# A minibinder against hydrogenase maturation protease, one mutant at a time

The target is a hydrogenase maturation protease from Anaerolineae, and the binder is a 76-residue minibinder.

Target: MPSKTDGTFFKQMKSTLLIGYGNPDRGDDGVAWHMLNLVLKENGSKEDDLFSSDILHVREGLDIWFNFQLLPEMAETVAAYERVIFIDAHTGEVKEEISLVRVEPQFQNSPLTHHFNPPSCLALAQSLTGKYPEAWLLSVRGYQFAFSRDLTSQTRALVEKAWQLLSEEFFA

Starting binder: MRRERRRESSRDRRVKEVLAYLLAFLKRLRNFLIPPEKSHGDDDSDFYQFFIQFLSIMIVIVMIELRRHREREREQ

A model of the two together, with the target as the first chain:
Amino acid sequence: MPSKTDGTFFKQMKSTLLIGYGNPDRGDDGVAWHMLNLVLKENGSKEDDLFSSDILHVREGLDIWFNFQLLPEMAETVAAYERVIFIDAHTGEVKEEISLVRVEPQFQNSPLTHHFNPPSCLALAQSLTGKYPEAWLLSVRGYQFAFSRDLTSQTRALVEKAWQLLSEEFFA
Amino acid sequence: MRRERRRESSRDRRVKEVLAYLLAFLKRLRNFLIPPEKSHGDDDSDFYQFFIQFLSIMIVIVMIELRRHREREREQ
């Protein structure tokens, strides 16, 4: 019996969580915070909600989550989504000013000397729940990291371009 | 047999309760150190960041151990 509005309707959408992290008081390290605020503004929401560190429901199929850094307890929640896109800044580790790459689960070798990272988050999700989402890391080049809430004009342009890229790749 | 199962189940439940308490305590302590609204300098931020990383590792260890005890309880 062809269903009018049931499970068939939800087959057209992957539940997606955008997880942004970084310190928005350190200049271009605030890439993720500024991008998630852009997403909220485009959907008629307030910026102040991001500092609550709660998951915000932006629209059907799209949630966002901001933290100053990735935390291990986020892993179980991450496993509940069909797709997760991690968003952070980079300092030139890669050639591209905007890098979007697939992430697979992998525990870190030196966890005391490195921040909890997306591969570790997926590995923990897999360990705790037996599953992990389709995952990507979007990294945007930062140029200045001094104490400032503002992005450089170059990084601000990259943030806008990166959101457009995500929209075309996953939400079009 | 029945008495031995009860003693083992009771011990496992107490260990699980201690691990859950420890997990909640470590999270509370780590969250106290996260400085999203602090106006400390870079040196102070790096110092706190080291302890946050240490506590996060402890949290992962406790999370994995707690899961291991939940699996043992399920298997009897």

Everything below, contacts and outcomes alike, was computed from predicted structures and how their interfaces scored; nothing was measured at the bench.

## Helix 1 by Glu73, helix 2 by Leu112

The first mutant combined R30Q and F54Y. In the starting design, the binder's Arg30, on helix 1, packed against the target's Leu71 and formed a salt bridge with its Glu73. Phe54, on helix 2, only grazed the target's Leu112. With R30Q and F54Y introduced together, what we saw was looser predicted binding, so the starting design stayed the best. Neither new side chain was placed with confidence, so there are no new contacts to read. Glutamine has no charge to offer Glu73, which may have contributed, but the pair can't be separated here.

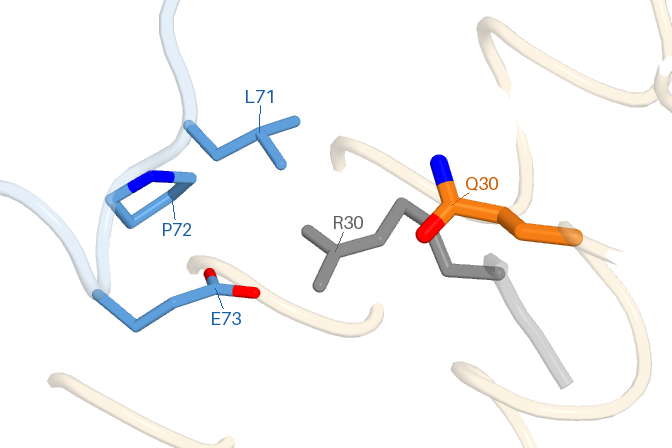
Close-up of R30Q laid onto the earlier design's pose, with the old side chain in gray, the new one in orange and the target's Leu71, Pro72 and Glu73 in blue. In every panel, a dashed line is a polar contact in that particular model; a bond that most other predictions lack is treated as absent in the text.

The second mutant paired G41D, in the loop between the helices, with Q53N on helix 2. Gly41 had no steady contact with the target, while Gln53 lightly touched Leu112, Thr113, His114 and His115. For the G41D and Q53N variant, predicted affinity rose relative to the best design so far, and both substitutions were carried forward. Asn53's side chain now hydrogen-bonded to the target's backbone at Pro111, Leu112 and His114, and it packed on Leu112. Asp41 still touched nothing steadily. The shorter amide probably suits this stretch of backbone better, though the two substitutions were never tested apart.

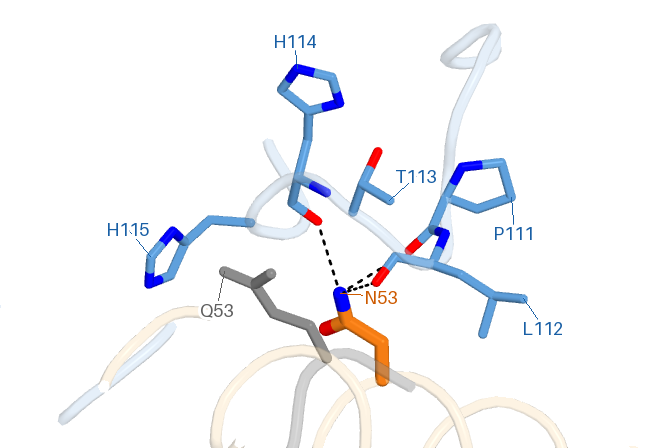
Close-up of Q53N beside the target's Pro111, Leu112, Thr113, His114 and His115.

Next came three helix 2 substitutions at once: F50L, N53I and I59V. Phe50 packed on the target's Leu112, Asn53 made the backbone hydrogen bonds just described, and Ile59 packed on Glu73. As for this triple mutant, the binder ended up with far worse predicted binding, and it was dropped. None of the three new side chains had a trustworthy position. Isoleucine can't hydrogen-bond through its side chain, so losing Asn53 is a plausible part of the problem, but the blame can't be divided.

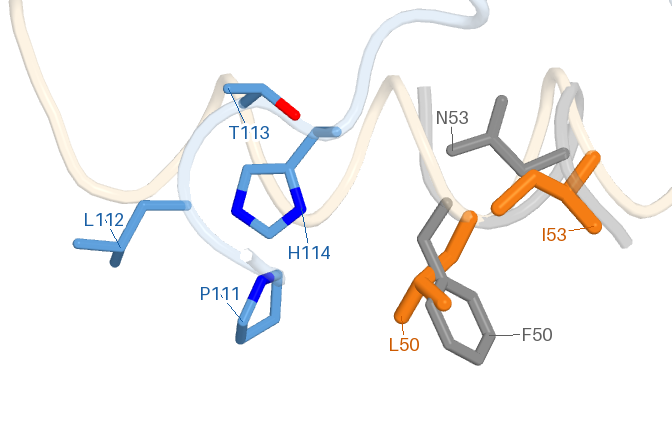
Close-up of N53I and F50L near the target's Pro111, Leu112, Thr113 and His114.

N53Y then tested that position alone, replacing the same asparagine with its hydrogen bonds to the target's backbone and its packing on Leu112. With N53Y introduced, what we saw was much looser predicted binding, so Asn53 stayed. The tyrosine's placement was too uncertain to give any contacts. Tyrosine is polar at its tip but far bulkier than asparagine, so size is the likely obstacle.

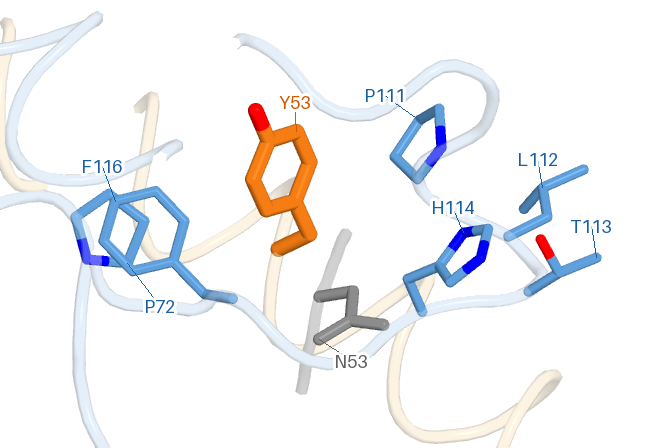
Close-up of N53Y with the target's Pro72, Pro111, Leu112, Thr113, His114 and Phe116.

R30H went back to helix 1, again replacing the arginine that packed on Leu71 and bridged to Glu73. For the R30H variant, predicted affinity fell a long way relative to the best design so far, and Arg30 was kept. The histidine couldn't be placed reliably. Histidine is mostly uncharged at neutral pH, so it is probably a weak substitute for arginine next to an acidic residue.

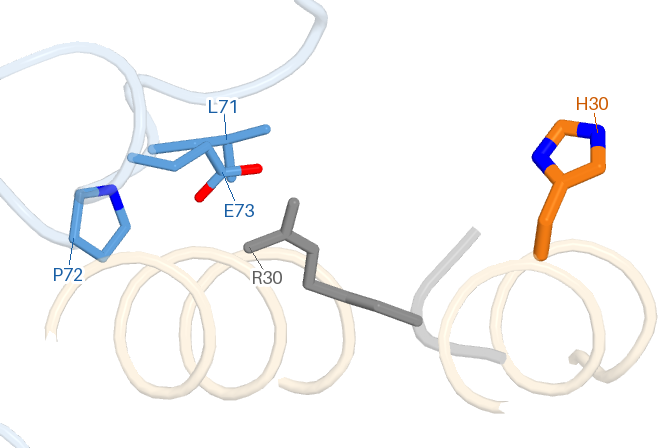
Close-up of R30H laid onto the earlier design's pose, beside the target's Leu71, Pro72 and Glu73.

I34K and F50L came as a pair. Ile34, in the binder's loop, packed on the target's Phe68, and Phe50 packed on Leu112. As for this double mutant, the binder ended up binding worse by prediction, and neither substitution was kept. Leu50 still packed on Leu112, but Lys34 made no steady contact. Putting a charged lysine where a greasy isoleucine met an aromatic ring may explain some of the loss. Other contacts shifted too, including the loss of Asn53's hydrogen bond to the Pro111 backbone, so this is only a partial reading.

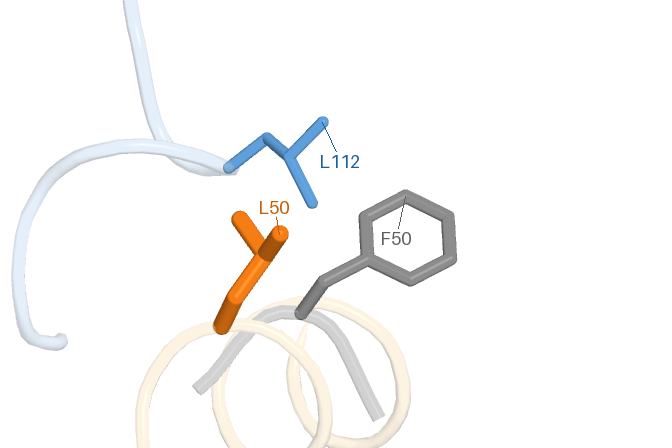
Close-up of F50L against the target's Leu112.

The next mutant carried E37K, I59L and M63Y. Glu37, in the loop, sat near the target's Asp25, a like charge, while Ile59 and Met63 on helix 2 both packed on Glu73. With the three introduced together, what we saw was far looser predicted binding, and the best design so far was unchanged. No new side chain was confidently placed. Swapping Glu37 for lysine should have eased the clash of charges with Asp25, so charge at that spot alone doesn't account for the result, and the contacts don't show which change did the harm.

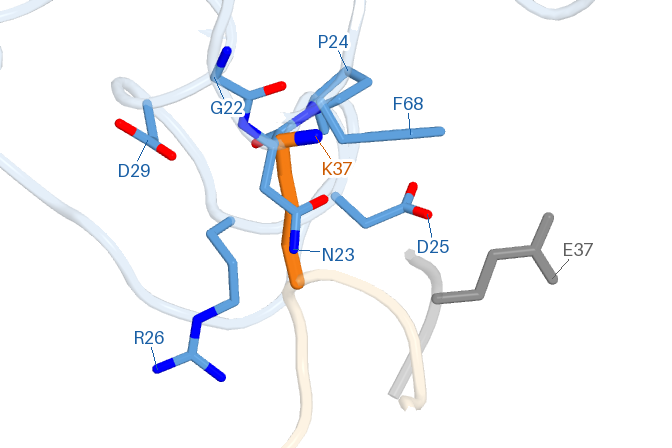
Close-up of E37K laid onto the earlier design's pose, with the target's Gly22, Asn23, Pro24, Asp25, Arg26, Asp29 and Phe68.

## Helix 2 over Pro72 and Leu128

S56N was a single substitution in the middle of helix 2, where Ser56 packed on the target's Pro72. For the S56N variant, predicted affinity rose sharply relative to the best design so far, and Asn56 was carried forward. Asn56 packed on the same proline. Elsewhere, the binder's Asp42 now bridged to the target's Arg26, and Phe54 packed on Leu112, while several other contacts were lost. Asparagine is larger than serine and may cover more of Pro72, but the contacts don't fully explain so large a gain.

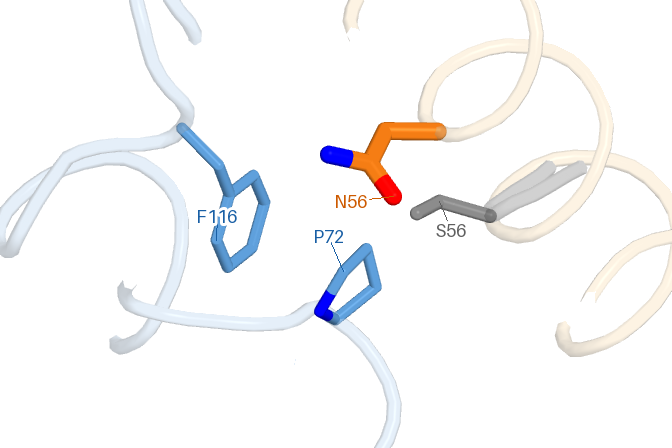
Close-up of S56N beside the target's Pro72 and Phe116.

Three substitutions followed together: S39V in the loop, and M63L and R67K on helix 2. Ser39 barely reached the target's Arg26. Met63 packed on Pro72, Glu73, Leu124 and Leu128, and Arg67 packed on Leu128 with a hydrogen bond to its backbone. As for this triple mutant, the binder ended up with better predicted binding, and all three were carried forward. Leu63 kept Pro72, Glu73 and Leu128, Lys67 kept only its packing on Leu128, and Val39 touched nothing steadily. The loop gained contacts: Ile34 with Phe68 and Gln69, and Pro35 with Asn23. Those may matter more than the swapped side chains themselves, but nothing isolates the cause.

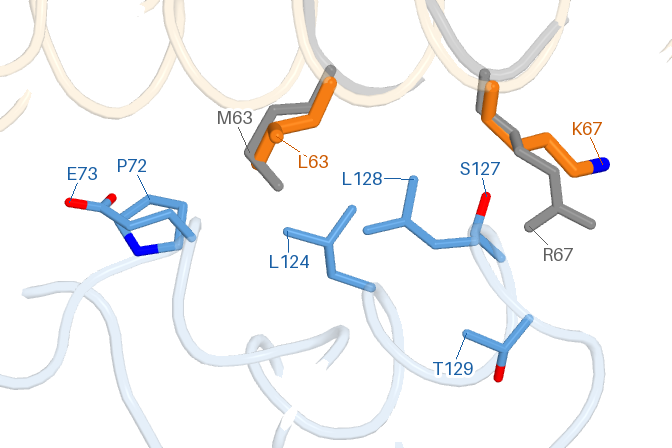
Close-up of M63L and R67K with the target's Pro72, Glu73, Leu124, Ser127, Leu128 and Thr129.

I64L changed a helix 2 residue that packed on the target's Leu124. With it introduced, what we saw was steady predicted binding, so Ile64 stayed. Leu64 packed on Leu124 as before, though Leu63 lost its contact with Leu128. The two side chains are equally greasy and the same size, which fits a level result.

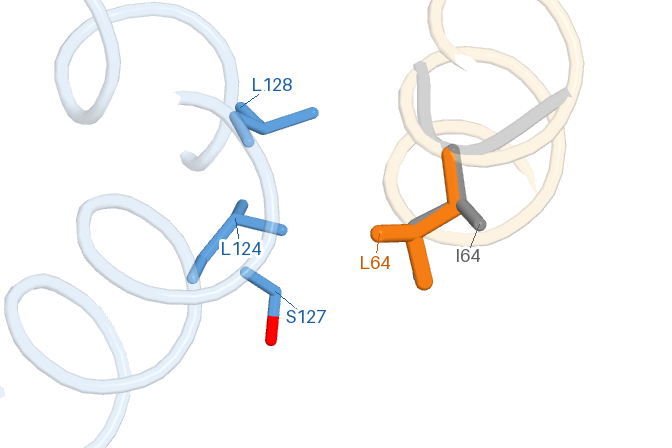
Close-up of I64L near the target's Leu124, Ser127 and Leu128.

V60I enlarged a helix 2 side chain that packed on Pro72 and Leu124. For the V60I variant, predicted affinity stayed level with the best design so far, and Val60 was kept. Ile60 held both contacts and added Phe116, but the salt bridge between the binder's Arg70 and the target's Glu76 disappeared. The gain and loss may have offset each other.

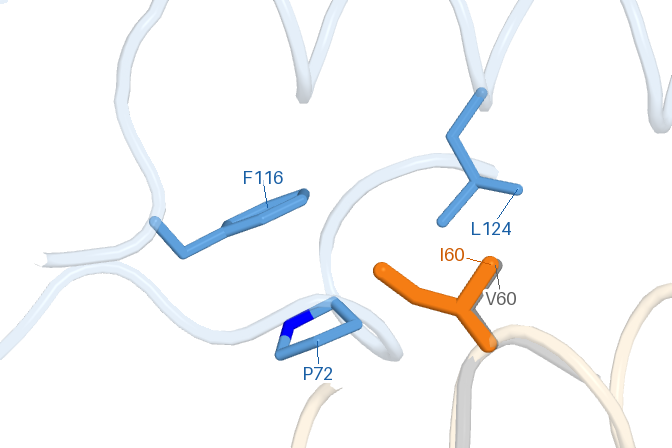
Close-up of V60I with the target's Pro72, Phe116 and Leu124.

## Helix 1 and the connecting loop

R14A removed a charged side chain from a part of helix 1 with no steady contact to the target. As for R14A, the binder ended up binding about as well as before by prediction, and the change was not kept. Ala14 touched nothing either, so a small effect is what you'd expect.

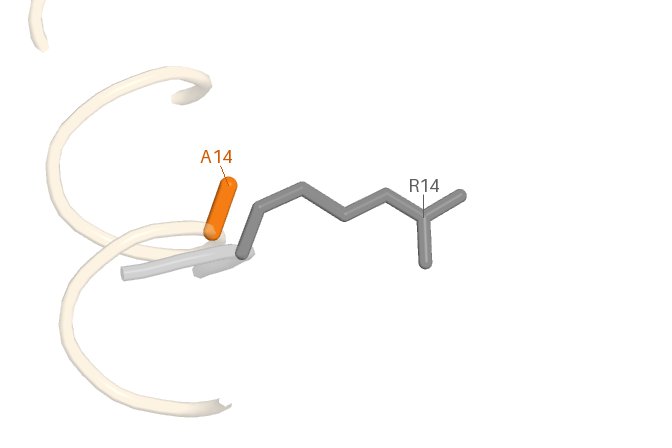
Close-up of R14A, where no target residue is close enough to be drawn.

Another triple mutant joined R30Q, F50M and I64W. Arg30 still packed on Leu71 and bridged to Glu73, Phe50 packed on Leu112, and Ile64 packed on Leu124. With all three introduced, what we saw was much looser predicted binding, and the mutant was dropped. No replacement had a dependable position. Losing Arg30's charge is again a likely contributor, but the shares of the other two are unknown.

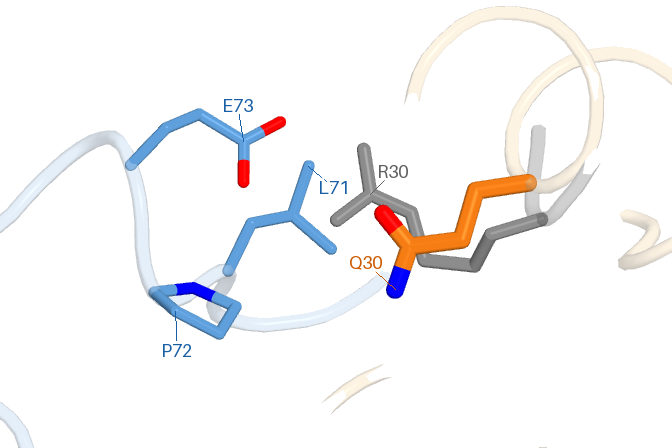
Close-up of R30Q laid onto the earlier design's pose, beside the target's Leu71, Pro72 and Glu73.

R30N tested the arginine by itself once more, with the same contacts to Leu71 and Glu73 at stake. For the R30N variant, predicted affinity fell far below that of the best design so far, so Arg30 stayed. Asn30 only skimmed Gln69, Leu71 and Glu73. It is shorter and uncharged, so it probably can't replace the salt bridge. The loop also lost contacts, Ile34 with Phe68 and both Pro35 and Glu37 with Asn23.

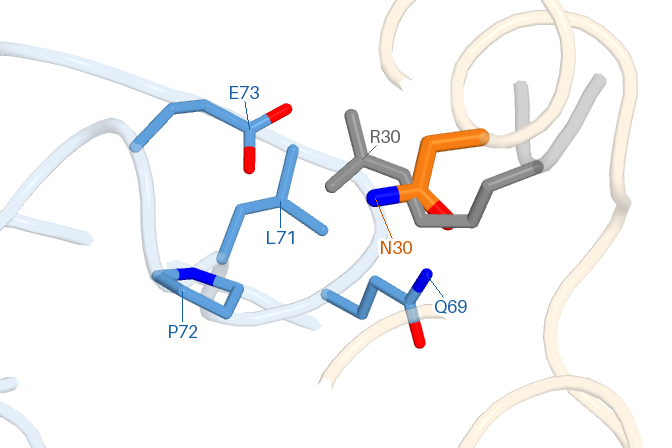
Close-up of R30N with the target's Gln69, Leu71, Pro72 and Glu73.

R6G altered the far end of the binder, where Arg6 had no steady contact with the target. As for R6G, the binder ended up level with the best design so far by prediction, which kept its Arg6. Gly6 made no contact either, consistent with a position outside the interface.

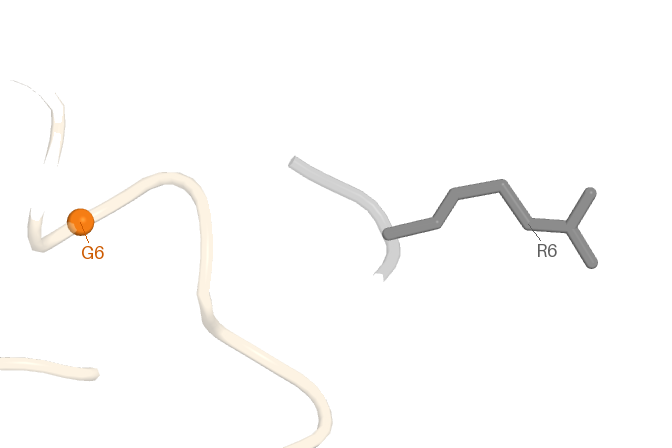
Close-up of R6G, the old binder laid onto the new pose, with no target residue close enough to be drawn.

The last mutant combined P36K in the loop with N56S on helix 2. Pro36 lightly touched the target's Gln69, and Asn56 packed on Pro72. With both introduced, what we saw was looser predicted binding, and neither was kept. Ser56 still packed on Pro72 and Lys36 just brushed Phe68, but Ile34 lost Gln69, and Pro35 lost both Asn23 and Phe68. The smaller serine may have cost something, as the earlier S56N result suggests, but P36K could share the blame.

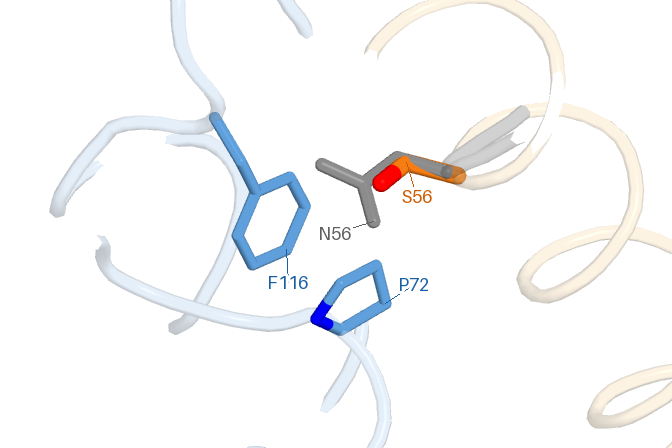
Close-up of N56S beside the target's Pro72 and Phe116.

The overall best was therefore the mutant carrying G41D, Q53N, S56N, S39V, M63L and R67K, with predicted binding far better than the starting design's.

Final binder: MRRERRRESSRDRRVKEVLAYLLAFLKRLRNFLIPPEKVHDDDDSDFYQFFINFLNIMIVIVLIELKRHREREREQ

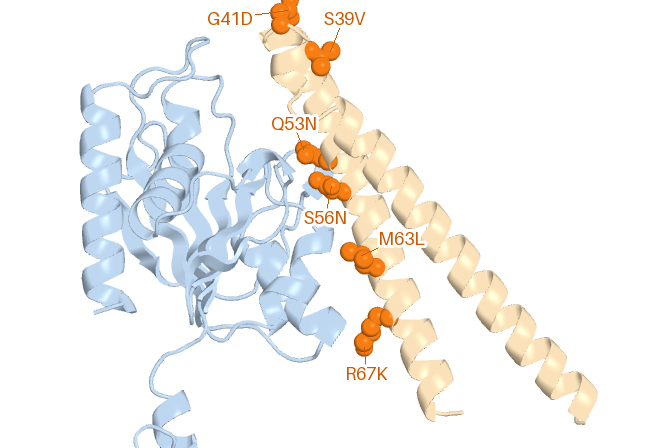
The whole final complex, target in pale blue and binder in pale orange, with the side chains that differ from the start as orange spheres.

## What this target wants from a binder

The predictions favor a positively charged arginine at position 30, facing the target's Glu73. Histidine and asparagine each did badly there alone, and glutamine appeared only in losing combinations. At position 53 they favor a compact amide: asparagine reaches the backbone around Leu112 and His114, while tyrosine alone was far worse and isoleucine failed in company.

Asparagine at 56, over Pro72, has the clearest support as a gain, even if the contacts don't say why. Around Leu124 and Leu128, greasy side chains at 60, 63 and 64 fit well, and modest swaps at 60 and 64 changed little. Keeping Phe50 on Leu112 and Ile34 on Phe68 looks sensible, but neither was tested alone.

Avoid giving up the charge at 30 or putting bulk at 53. Be wary of lysine in the loop at 34, 36 or 37, remembering that each came with other changes. Positions 6 and 14 lie off the interface, so changes there are expected to matter little.